Side-chain replacements in a minibinder against a Nostocales PDC sensor domain

The starting design was a helical minibinder of 72 residues, modelled with its first, third and fourth helices lying against a PDC sensor domain-containing protein from Nostocales. All structures and binding effects here were computed rather than measured, and may be mistaken.

Target sequence: MSKKITAKNRAEIETALEELAKNFAPNPANIDSIFCKLINYLNHQPLIFGAAFAFSPKIFKMSPFVYRGDNGMEYKDIAQSIDYTTAIWYEVPVNQKKALWSVPYFDFGRSGESLLLTTYSIPLFQDGDQSLIGVLTSDLMLAKIIEPISVCEPVLH

Starting binder sequence: SIKESIRILGKLAQYNKDPEFTIKQSKNLIKQVKKSKEFSEKEKENIAFALKSIIFFAEGDDDDVFDFVFEN

In silico complex, binder last:
């Protein structure tokens, strides 16, 4: 029943996030626009668990995040949960200055479930000075680890 | 914690920094997890899978990590 991720599915996810990145133009004065773009991306990518944009903290310490929760689409600011600048999905692409998939990693923090994820990340840089704008991400859930004695909401990224 | 160890080793692998250390530590953690009473068998399988993926990446084949993660 559960479909395996194919090379075609992987390429579709990458292409769609690259297209979003081309016209993303994140504005800290208009966070709703960022959420709307992420929602639209998620609606067109049924295999992904969630999508986020994490600002460079030099611009704005915030990361809009949209994901498929138990009650449908859910929203949060990752900065309220963790310092995302040390997360593998932020730090590695920023330092490597390229789009890439992460090695599998676990969602840090607590939830009613622990998630094993891999994330495609695109770091966005200003054209002129190559300063970091932020990191745009698309998450695939590889496995869900559930402990029957623990009930927590997901803590993502 | 094992999740934090995976995060750190994953970064080392993706930076292509000190691959021998990354491989050795990842293999040691796989052995420790197999002997642990803290995790269910499903959890042990998922943790081992993440560490094997890190080892595969550290061995120098970036593009094949995703193919390794998903059976073709």
């Amino acid at each position: 029943m559960s479909k395996k991720i194919t090379a075609k599915n992987r390429a579709e996810i990458e292409t769609a996030l690259e297209e979003l990145a081309k016209n993303f133009a994140p504005n800290p004065a208009n966070i709703d626009s960022i959420f709307c773009k992420l929602i639209n991306y998620l609606n067109h990518q049924p295999l992904i668990f969630g999508a986020a944009f994490a600002f460079s903290p030099k611009i704005f310490k915030m990361s809009p995040f949209v994901y498929r929760g138990d009650n449908g689409m859910e929203y949060k600011d990752i900065a309220q949960s963790i310092d995302y600048t040390t997360a593998i999905w932020y730090e590695v692409p920023v330092n490597q200055k390229k789009a890439l998939w992460s090695v599998p990693y676990f969602d840090f923090g607590r939830s009613g479930e622990s998630l094993l994820l891999t994330t495609y990340s695109i770091p966005l840089f200003q054209d002129g000075d190559q300063s970091l704008i932020g990191v745009l991400t698309s998450d695939l859930m590889l496995a869900k680890i559930i402990e029957p004695i623990s009930v927590c909401e997901p803590v993502l990224h | 914690s094992i999740k934090e160890s995976i995060r750190i080793l994953g970064k080392l692998a993706q930076y292509n920094k000190d691959p021998e250390f990354t491989i050795k530590q990842s293999k040691n953690l796989i052995k420790q997890v197999k002997k642990s009473k803290e995790f269910s068998e499903k959890e042990k399988e998922n943790i081992a899978f993440a560490l094997k993926s890190i080892i595969f990446f550290a061995e120098g084949d970036d593009d094949d990590v995703f193919d390794f993660v998903f059976e073709n």

Binder helix 1 ran from target Phe106, met by its Lys3 and Ile6, to target Glu91, met by its Lys11 and Tyr15. Helix 3 covered target Val103, Pro104 and Phe106, while helix 4 set its Phe66 and Phe70 near target Ile5 and Leu140. Each variant was made from the best design so far, called the reference, and compared with it.

Within the binder, Lys11Leu decreased predicted affinity. The lysine had formed a salt bridge with target Glu91, hydrogen-bonded to the backbone of target Thr86 and rested against target Ile88. Leucine kept only the Ile88 contact and the pose moved, suggesting that a hydrocarbon could not stand in for the charged amine.

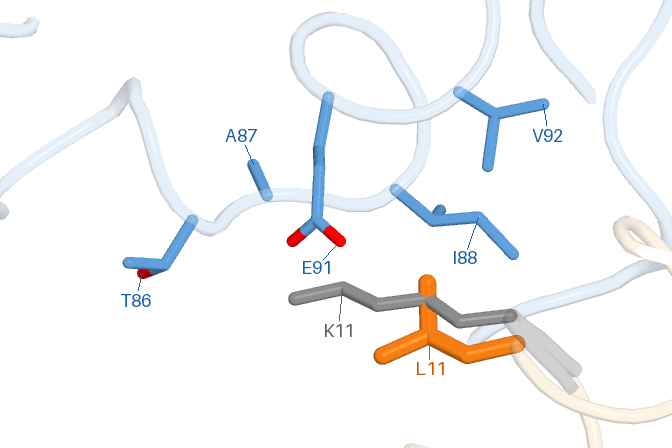
Lys11Leu near target Thr86, Ile88 and Glu91, with the old side chain gray, the new one orange and target residues blue. Throughout, dashed lines are the polar contacts of just the one model drawn; a bond that most other predictions lack is treated as absent in the text.

Lys11Asn + Phe57Arg came out as a large loss for modelled binding. The short, neutral asparagine only grazed target Ile88 and made neither of lysine's polar links, while the arginine in helix 3 still met target Val103. The binder also shifted. The lost links were a plausible cause, although the two replacements were not separated.

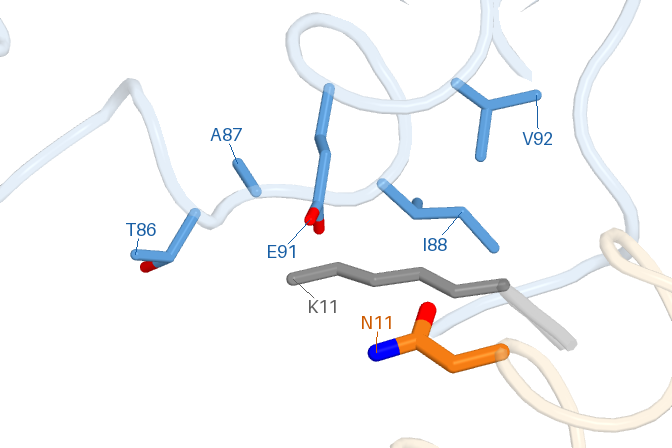
Lys11Asn beside target Thr86, Ile88 and Glu91.

Gly10Leu + Glu71Gln amounted to a downgrade in predicted binding. In helix 1, leucine reached target Val103 and Tyr105 where glycine had made little contact; in helix 4, glutamine gave up a faint touch on target Lys4. The pose changed, parting binder Lys11 from target Ile88 and binder Lys3 from target Phe106, so the added bulk may have displaced helix 1.

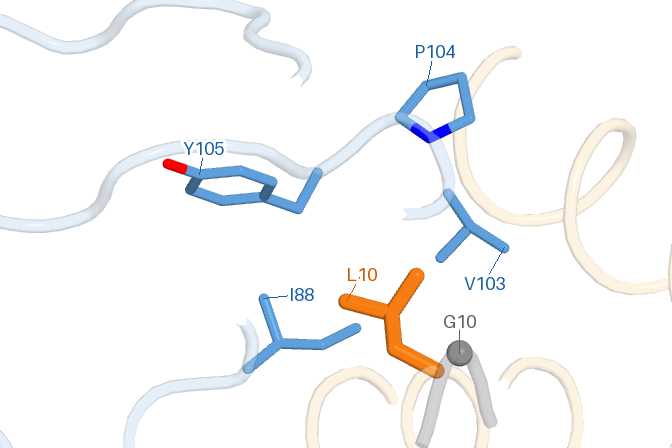
Gly10Leu among target Ile88, Val103 and Tyr105.

With Lys11Pro + Val69Leu applied, binding was expected to be greatly reduced. Proline touched target Ile88 but lacked the bonds to target Thr86 and Glu91, and it generally disrupts helices. The leucine in helix 4 retained valine's contact with target Pro104 but not with target Leu142. Either replacement could have contributed.

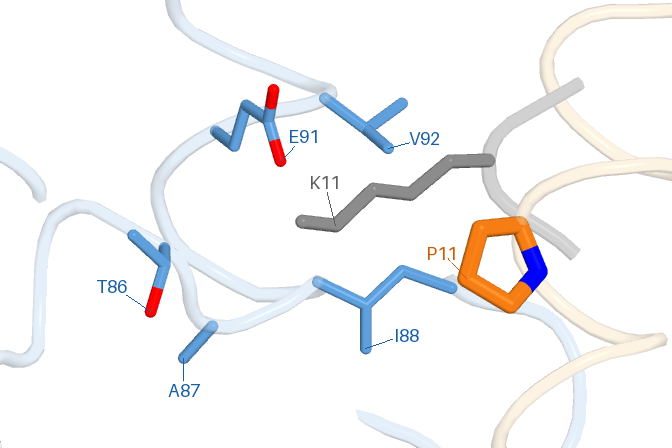
Lys11Pro facing target Thr86, Ile88 and Glu91.

Judged against the reference, the Phe66Leu variant's modelled hold was neither firmer nor looser. Phenylalanine had lain against target Ile5, Arg10, Trp101 and Leu140. Leucine stayed on Trp101 and hydrogen-bonded to Arg10 through its own backbone. Binder Phe70 picked up both of those target residues, perhaps compensating for the missing ring. The replacement was not kept.

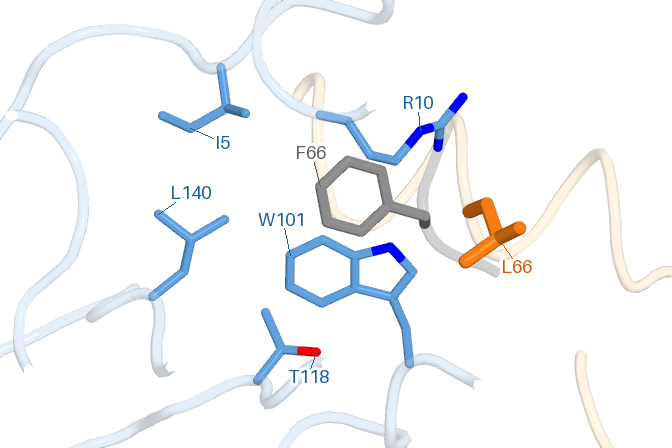
Phe66Leu with target Ile5, Arg10, Trp101 and Leu140.

Gln14Ile + Lys42Trp, compared with the reference, was predicted to reduce affinity sharply. Binder Gln14 in helix 1 had hydrogen-bonded to the backbone of target Trp101 and Val103, whereas binder Lys42 in helix 3 only brushed target Lys144. An isoleucine side chain cannot make such bonds, but the variant could not be placed reliably, leaving that explanation tentative.

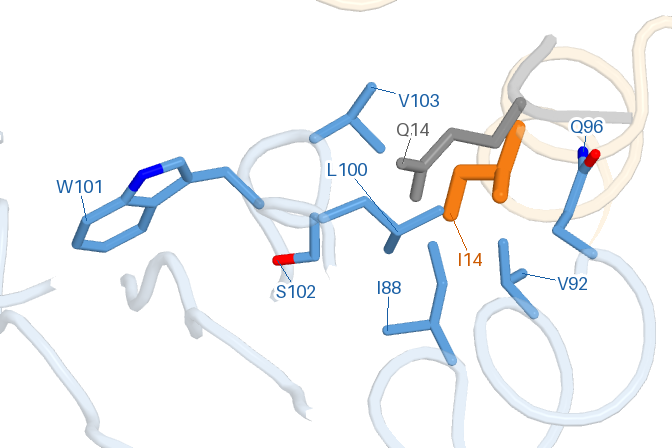
Gln14Ile, laid onto the earlier design's pose, near target Val92, Trp101 and Val103.

The Val69Ser change lowered the binder's computed affinity. Valine had sat against the nonpolar target residues Pro104 and Leu142. In a shifted pose, serine merely skimmed target Lys4 and Ile5, and binder Phe70 came away from target Ile5. A small polar group probably suited the original patch poorly.

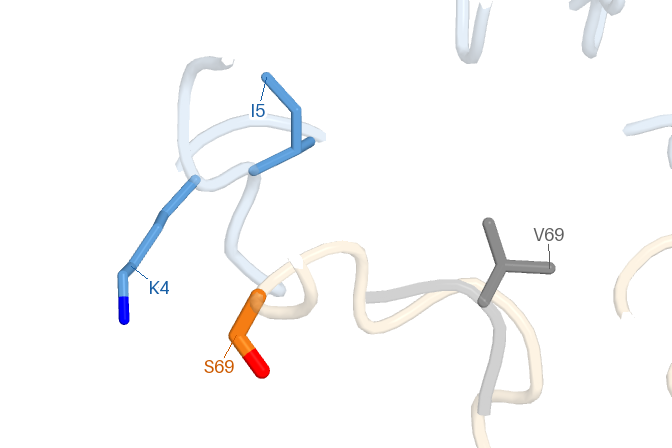
Val69Ser near target Lys4 and Ile5, with the old binder laid onto the new pose.

Asn46Ala + Ser53Leu, both in helix 3, registered as a loss for predicted binding. Alanine settled against target Ile145, which asparagine had scarcely reached, and leucine took over serine's contact with target Pro104. However, the binder moved, and its Lys3 and Ile6 both left target Phe106. The larger leucine may have forced that movement.

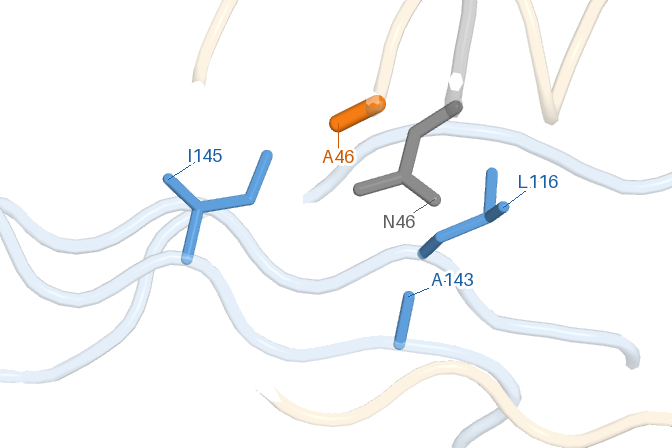
Asn46Ala beside target Leu116, Ala143 and Ile145.

Tyr15Leu counted as an upgrade to modelled binding and became the reference. Tyrosine had hydrogen-bonded to target Glu91 and Asn95; leucine gave up those bonds and simply lay against target Val92 and Asn95. Farther away, binder Phe70 gained target Arg10 and Trp101, while some other contacts lapsed. A compact nonpolar group may have fitted this target helix better, but the contacts did not clearly explain the gain.

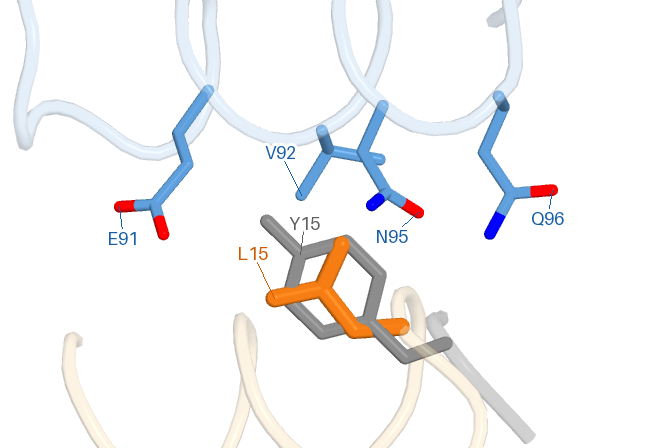
Tyr15Leu against target Glu91, Val92 and Asn95.

With Gln14Ala + Phe70Tyr applied, predicted binding fell steeply. Alanine touched target Ile88 and Val103 but lost glutamine's hydrogen bonds to the target backbone. As the pose shifted, tyrosine left phenylalanine's site among target Ile5, Arg10, Trp101 and Leu140 and bonded to the backbone of target Thr6 and Ala7. Separate anchors thus seemed to have been disturbed at once.

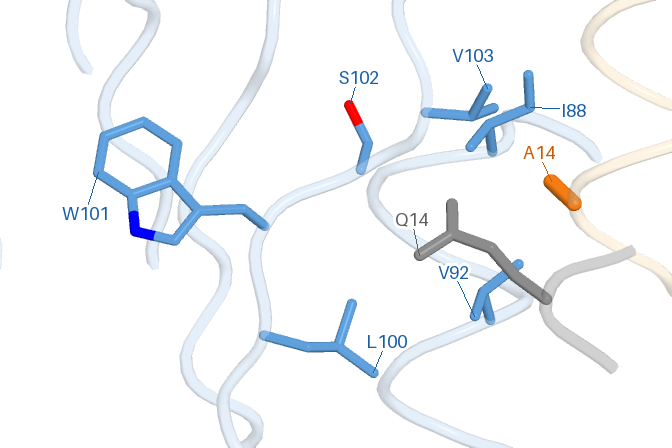
Gln14Ala among target Ile88, Trp101 and Val103.

Against the reference, the Ala50Ile variant's computed hold was looser. Alanine in helix 3 had only lightly met target Pro104, Phe106 and Leu116, and isoleucine engaged them all, along with target Tyr105. Yet binder Lys3 and Ile6 lost target Phe106, and Lys3 lost its hydrogen bond to target Ser114. Filling this space apparently cost helix 1 more than it gave helix 3.

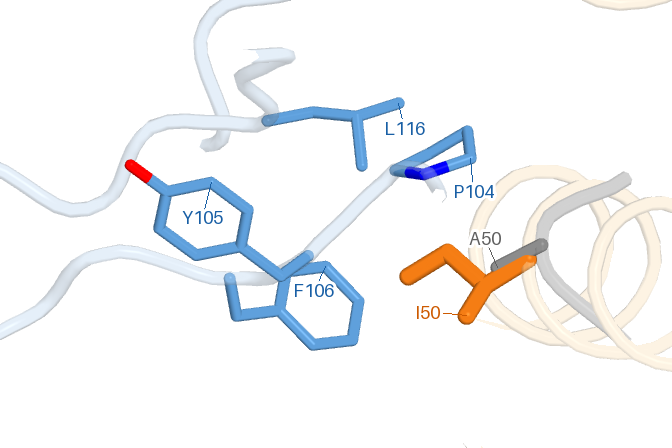
Ala50Ile with target Pro104, Tyr105, Phe106 and Leu116.

Phe49Val + Val69Phe was predicted to reduce affinity relative to the reference. The valine in helix 3 no longer reached target Pro104, while the new ring in helix 4 covered both that proline and target Leu142. Binder Asn46 also lost touch with target Ile145. The added ring seemingly did not make up for the one removed.

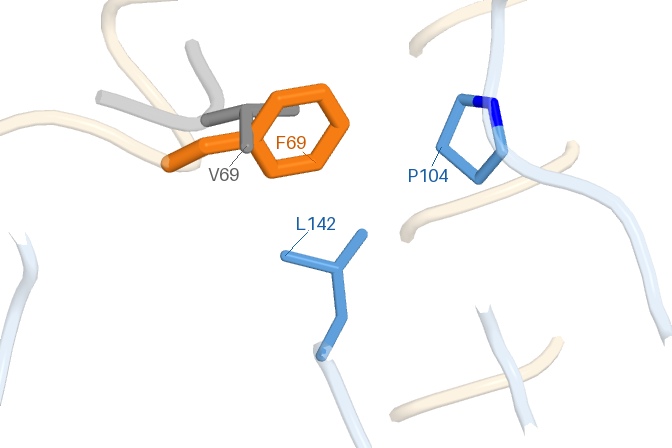
Val69Phe beside target Pro104 and Leu142.

Within the binder, Phe39Tyr + Phe66Tyr increased predicted affinity, and both were carried forward. Binder position 39, in a loop, had no lasting target contact before or after. Binder Phe66 had been touching target Trp101 and Ser102; tyrosine lay against target Arg10 and Trp101 and hydrogen-bonded to the latter's backbone. A ring able to make a polar link was a plausible source of the gain, though it was not tested alone.

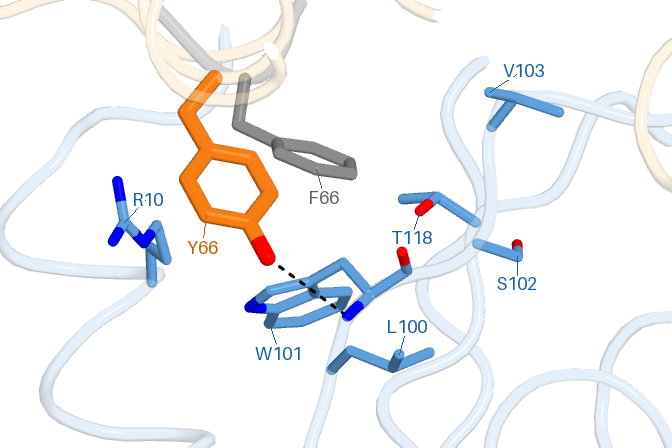
Phe66Tyr near target Arg10, Trp101 and Ser102.

Lys11Tyr + Phe49Met read as a heavy loss for computed binding. Tyrosine hydrogen-bonded to target Glu91, but the salt bridge and the contacts with target Thr86 and Ile88 were gone. Methionine met target Leu142 instead of Pro104, and binder Ile47 left target Phe106. A neutral donor was probably a poor substitute for lysine, and the helix 3 changes may have added to the cost.

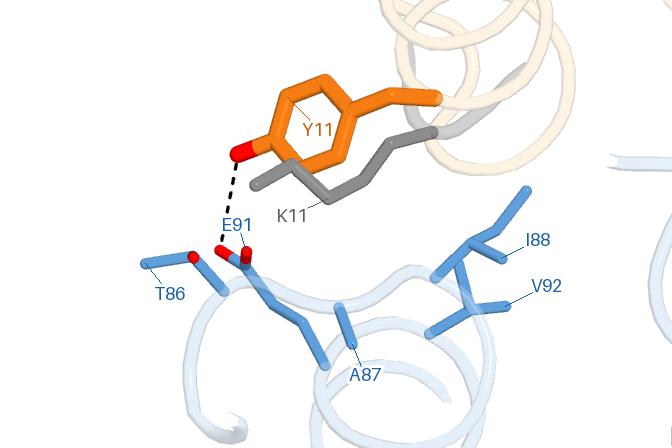
Lys11Tyr facing target Thr86, Ile88 and Glu91.

Arg7Leu + Ser53Asp was a severe downgrade in the predictions. Binder Arg7 in helix 1 had been hydrogen-bonding to the backbone of target Phe106, and binder Ser53 had touched target Pro104. No dependable arrangement emerged for the variant, so blaming the lost donor or a charge beside the nonpolar proline remained conjecture.

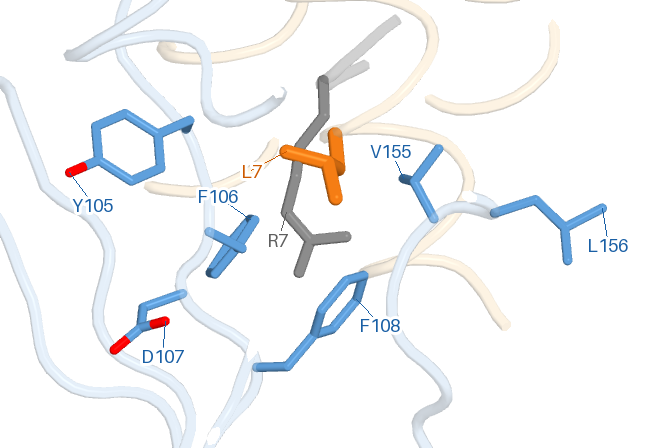
Arg7Leu near target Tyr105, Phe106 and Asp107.

With Glu4Ile + Lys11Glu in place, binding was expected to be much weaker. Binder position 4 in helix 1 made no sustained target contact in either form. At binder position 11, glutamate lost lysine's contacts and put a negative charge close to target Glu91. Turning attraction into repulsion was the likeliest explanation.

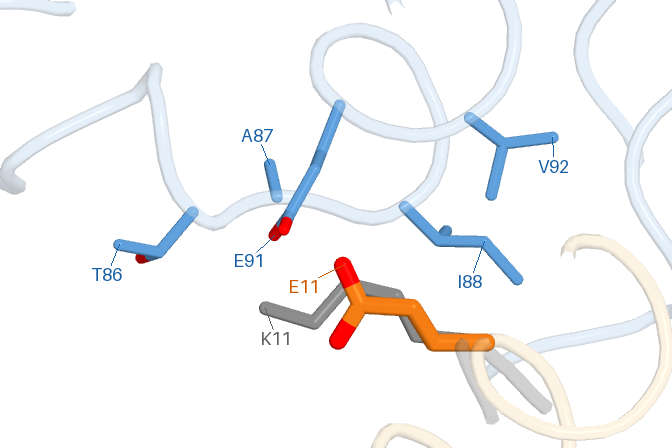
Lys11Glu beside target Thr86, Ile88 and Glu91.

Set against the reference, the Gly10Glu + Ile47Thr variant's predicted hold was far looser. Glutamate pressed on target Val103, which glycine had hardly reached, while threonine in helix 3 met target Val151 instead of Phe106. The binder repositioned, and its Lys3 and Ile6 also left that ring. Both crowding under helix 1 and the loss of a nonpolar partner for target Phe106 could have mattered.

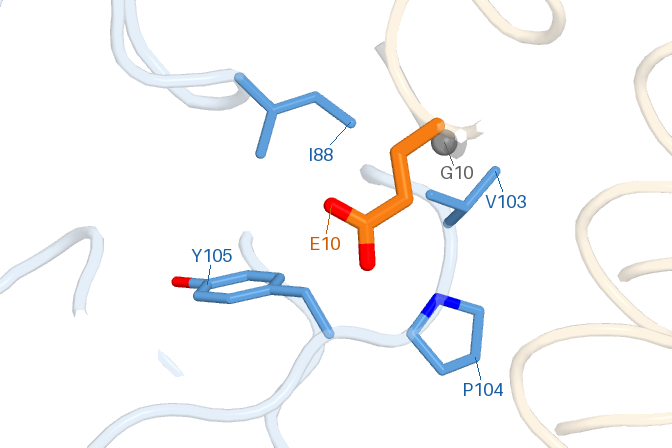
Gly10Glu among target Ile88, Val103 and Tyr105.

Asn46Ala + Val65Phe, compared with the reference, was predicted to enhance affinity, and the pair was kept. Alanine preserved contacts with target Phe106 and Ile145, though not Leu116. In helix 4, phenylalanine reached target Val103 and Pro104, where valine had had no regular partner, and binder Phe70 gained a backbone-to-backbone hydrogen bond with target Ile5. Extra nonpolar coverage plausibly helped. Asn46Ala had earlier fared worse alongside Ser53Leu, so its own contribution stayed unresolved.

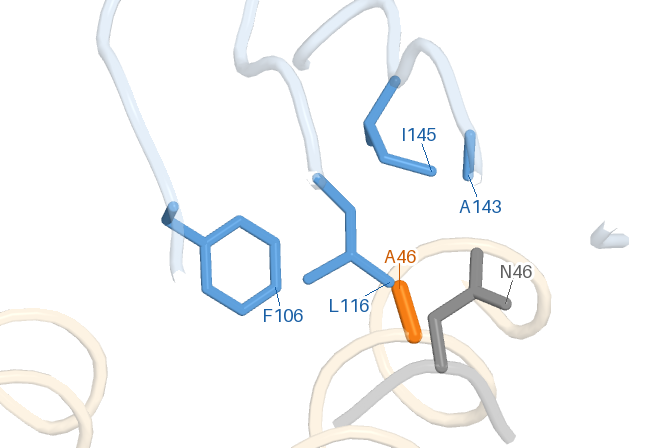
Asn46Ala with target Phe106, Leu116 and Ile145.

The Ile54Thr + Phe70His change decreased the binder's modelled affinity. Threonine in helix 3 kept only a trace of isoleucine's contact with target Val103. Histidine stayed by target Arg10 and Trp101 but lost target Ile5, Thr118 and Leu140, along with the backbone hydrogen bond. Both sites appeared to prefer the larger, less polar residues, and the reference stood.

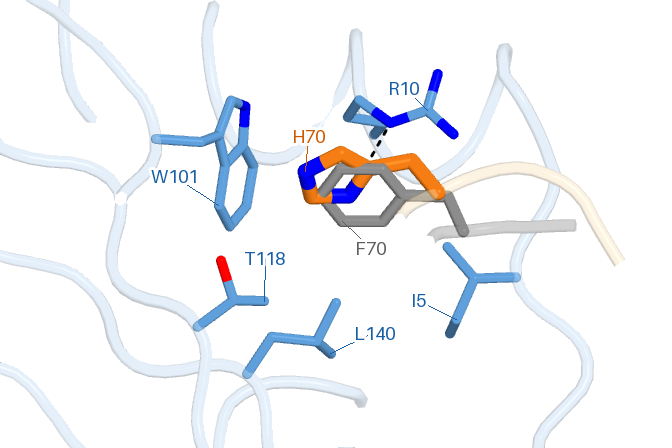
Phe70His among target Ile5, Arg10, Trp101, Thr118 and Leu140.

The best design overall carried Tyr15Leu + Phe39Tyr + Asn46Ala + Val65Phe + Phe66Tyr. It was predicted to bind far better than the starting design, and its interface was modelled with confidence.

Final binder sequence: SIKESIRILGKLAQLNKDPEFTIKQSKNLIKQVKKSKEYSEKEKEAIAFALKSIIFFAEGDDDDFYDFVFEN

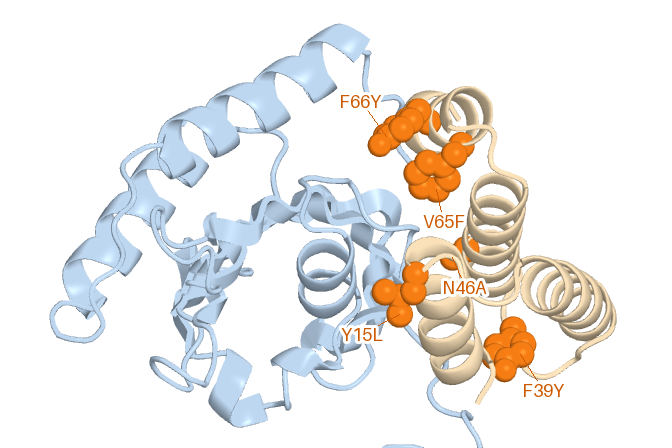
The whole final complex, with the target pale blue, the binder pale orange and side chains that differ from the start as orange spheres.

Taken together, the predictions favored polar anchors on binder helix 1: lysine at position 11 for target Glu91 and the Thr86 backbone, and glutamine at 14 for the backbone of target Trp101 and Val103, with leucine next door at 15. They favored nonpolar cover for target Val103, Pro104 and Phe106, supplied by binder Ile6, Ile47, Phe49, Ile54, Phe57, Phe65 and Val69. Around target Arg10 and Trp101, they favored binder Tyr66 and Phe70, although leucine was tolerated at 66 in the starting design. Many of these preferences rested on paired replacements.

The changes to avoid, by the same predictions, were removing or reversing the charge at binder position 11, stripping the hydrogen-bonding side chain from 14, and putting more polar residues at 47, 54, 69 or 70. Small residues were preferred at binder positions 10, 50 and 53, where variants with added bulk often pulled helix 1 away from target Phe106.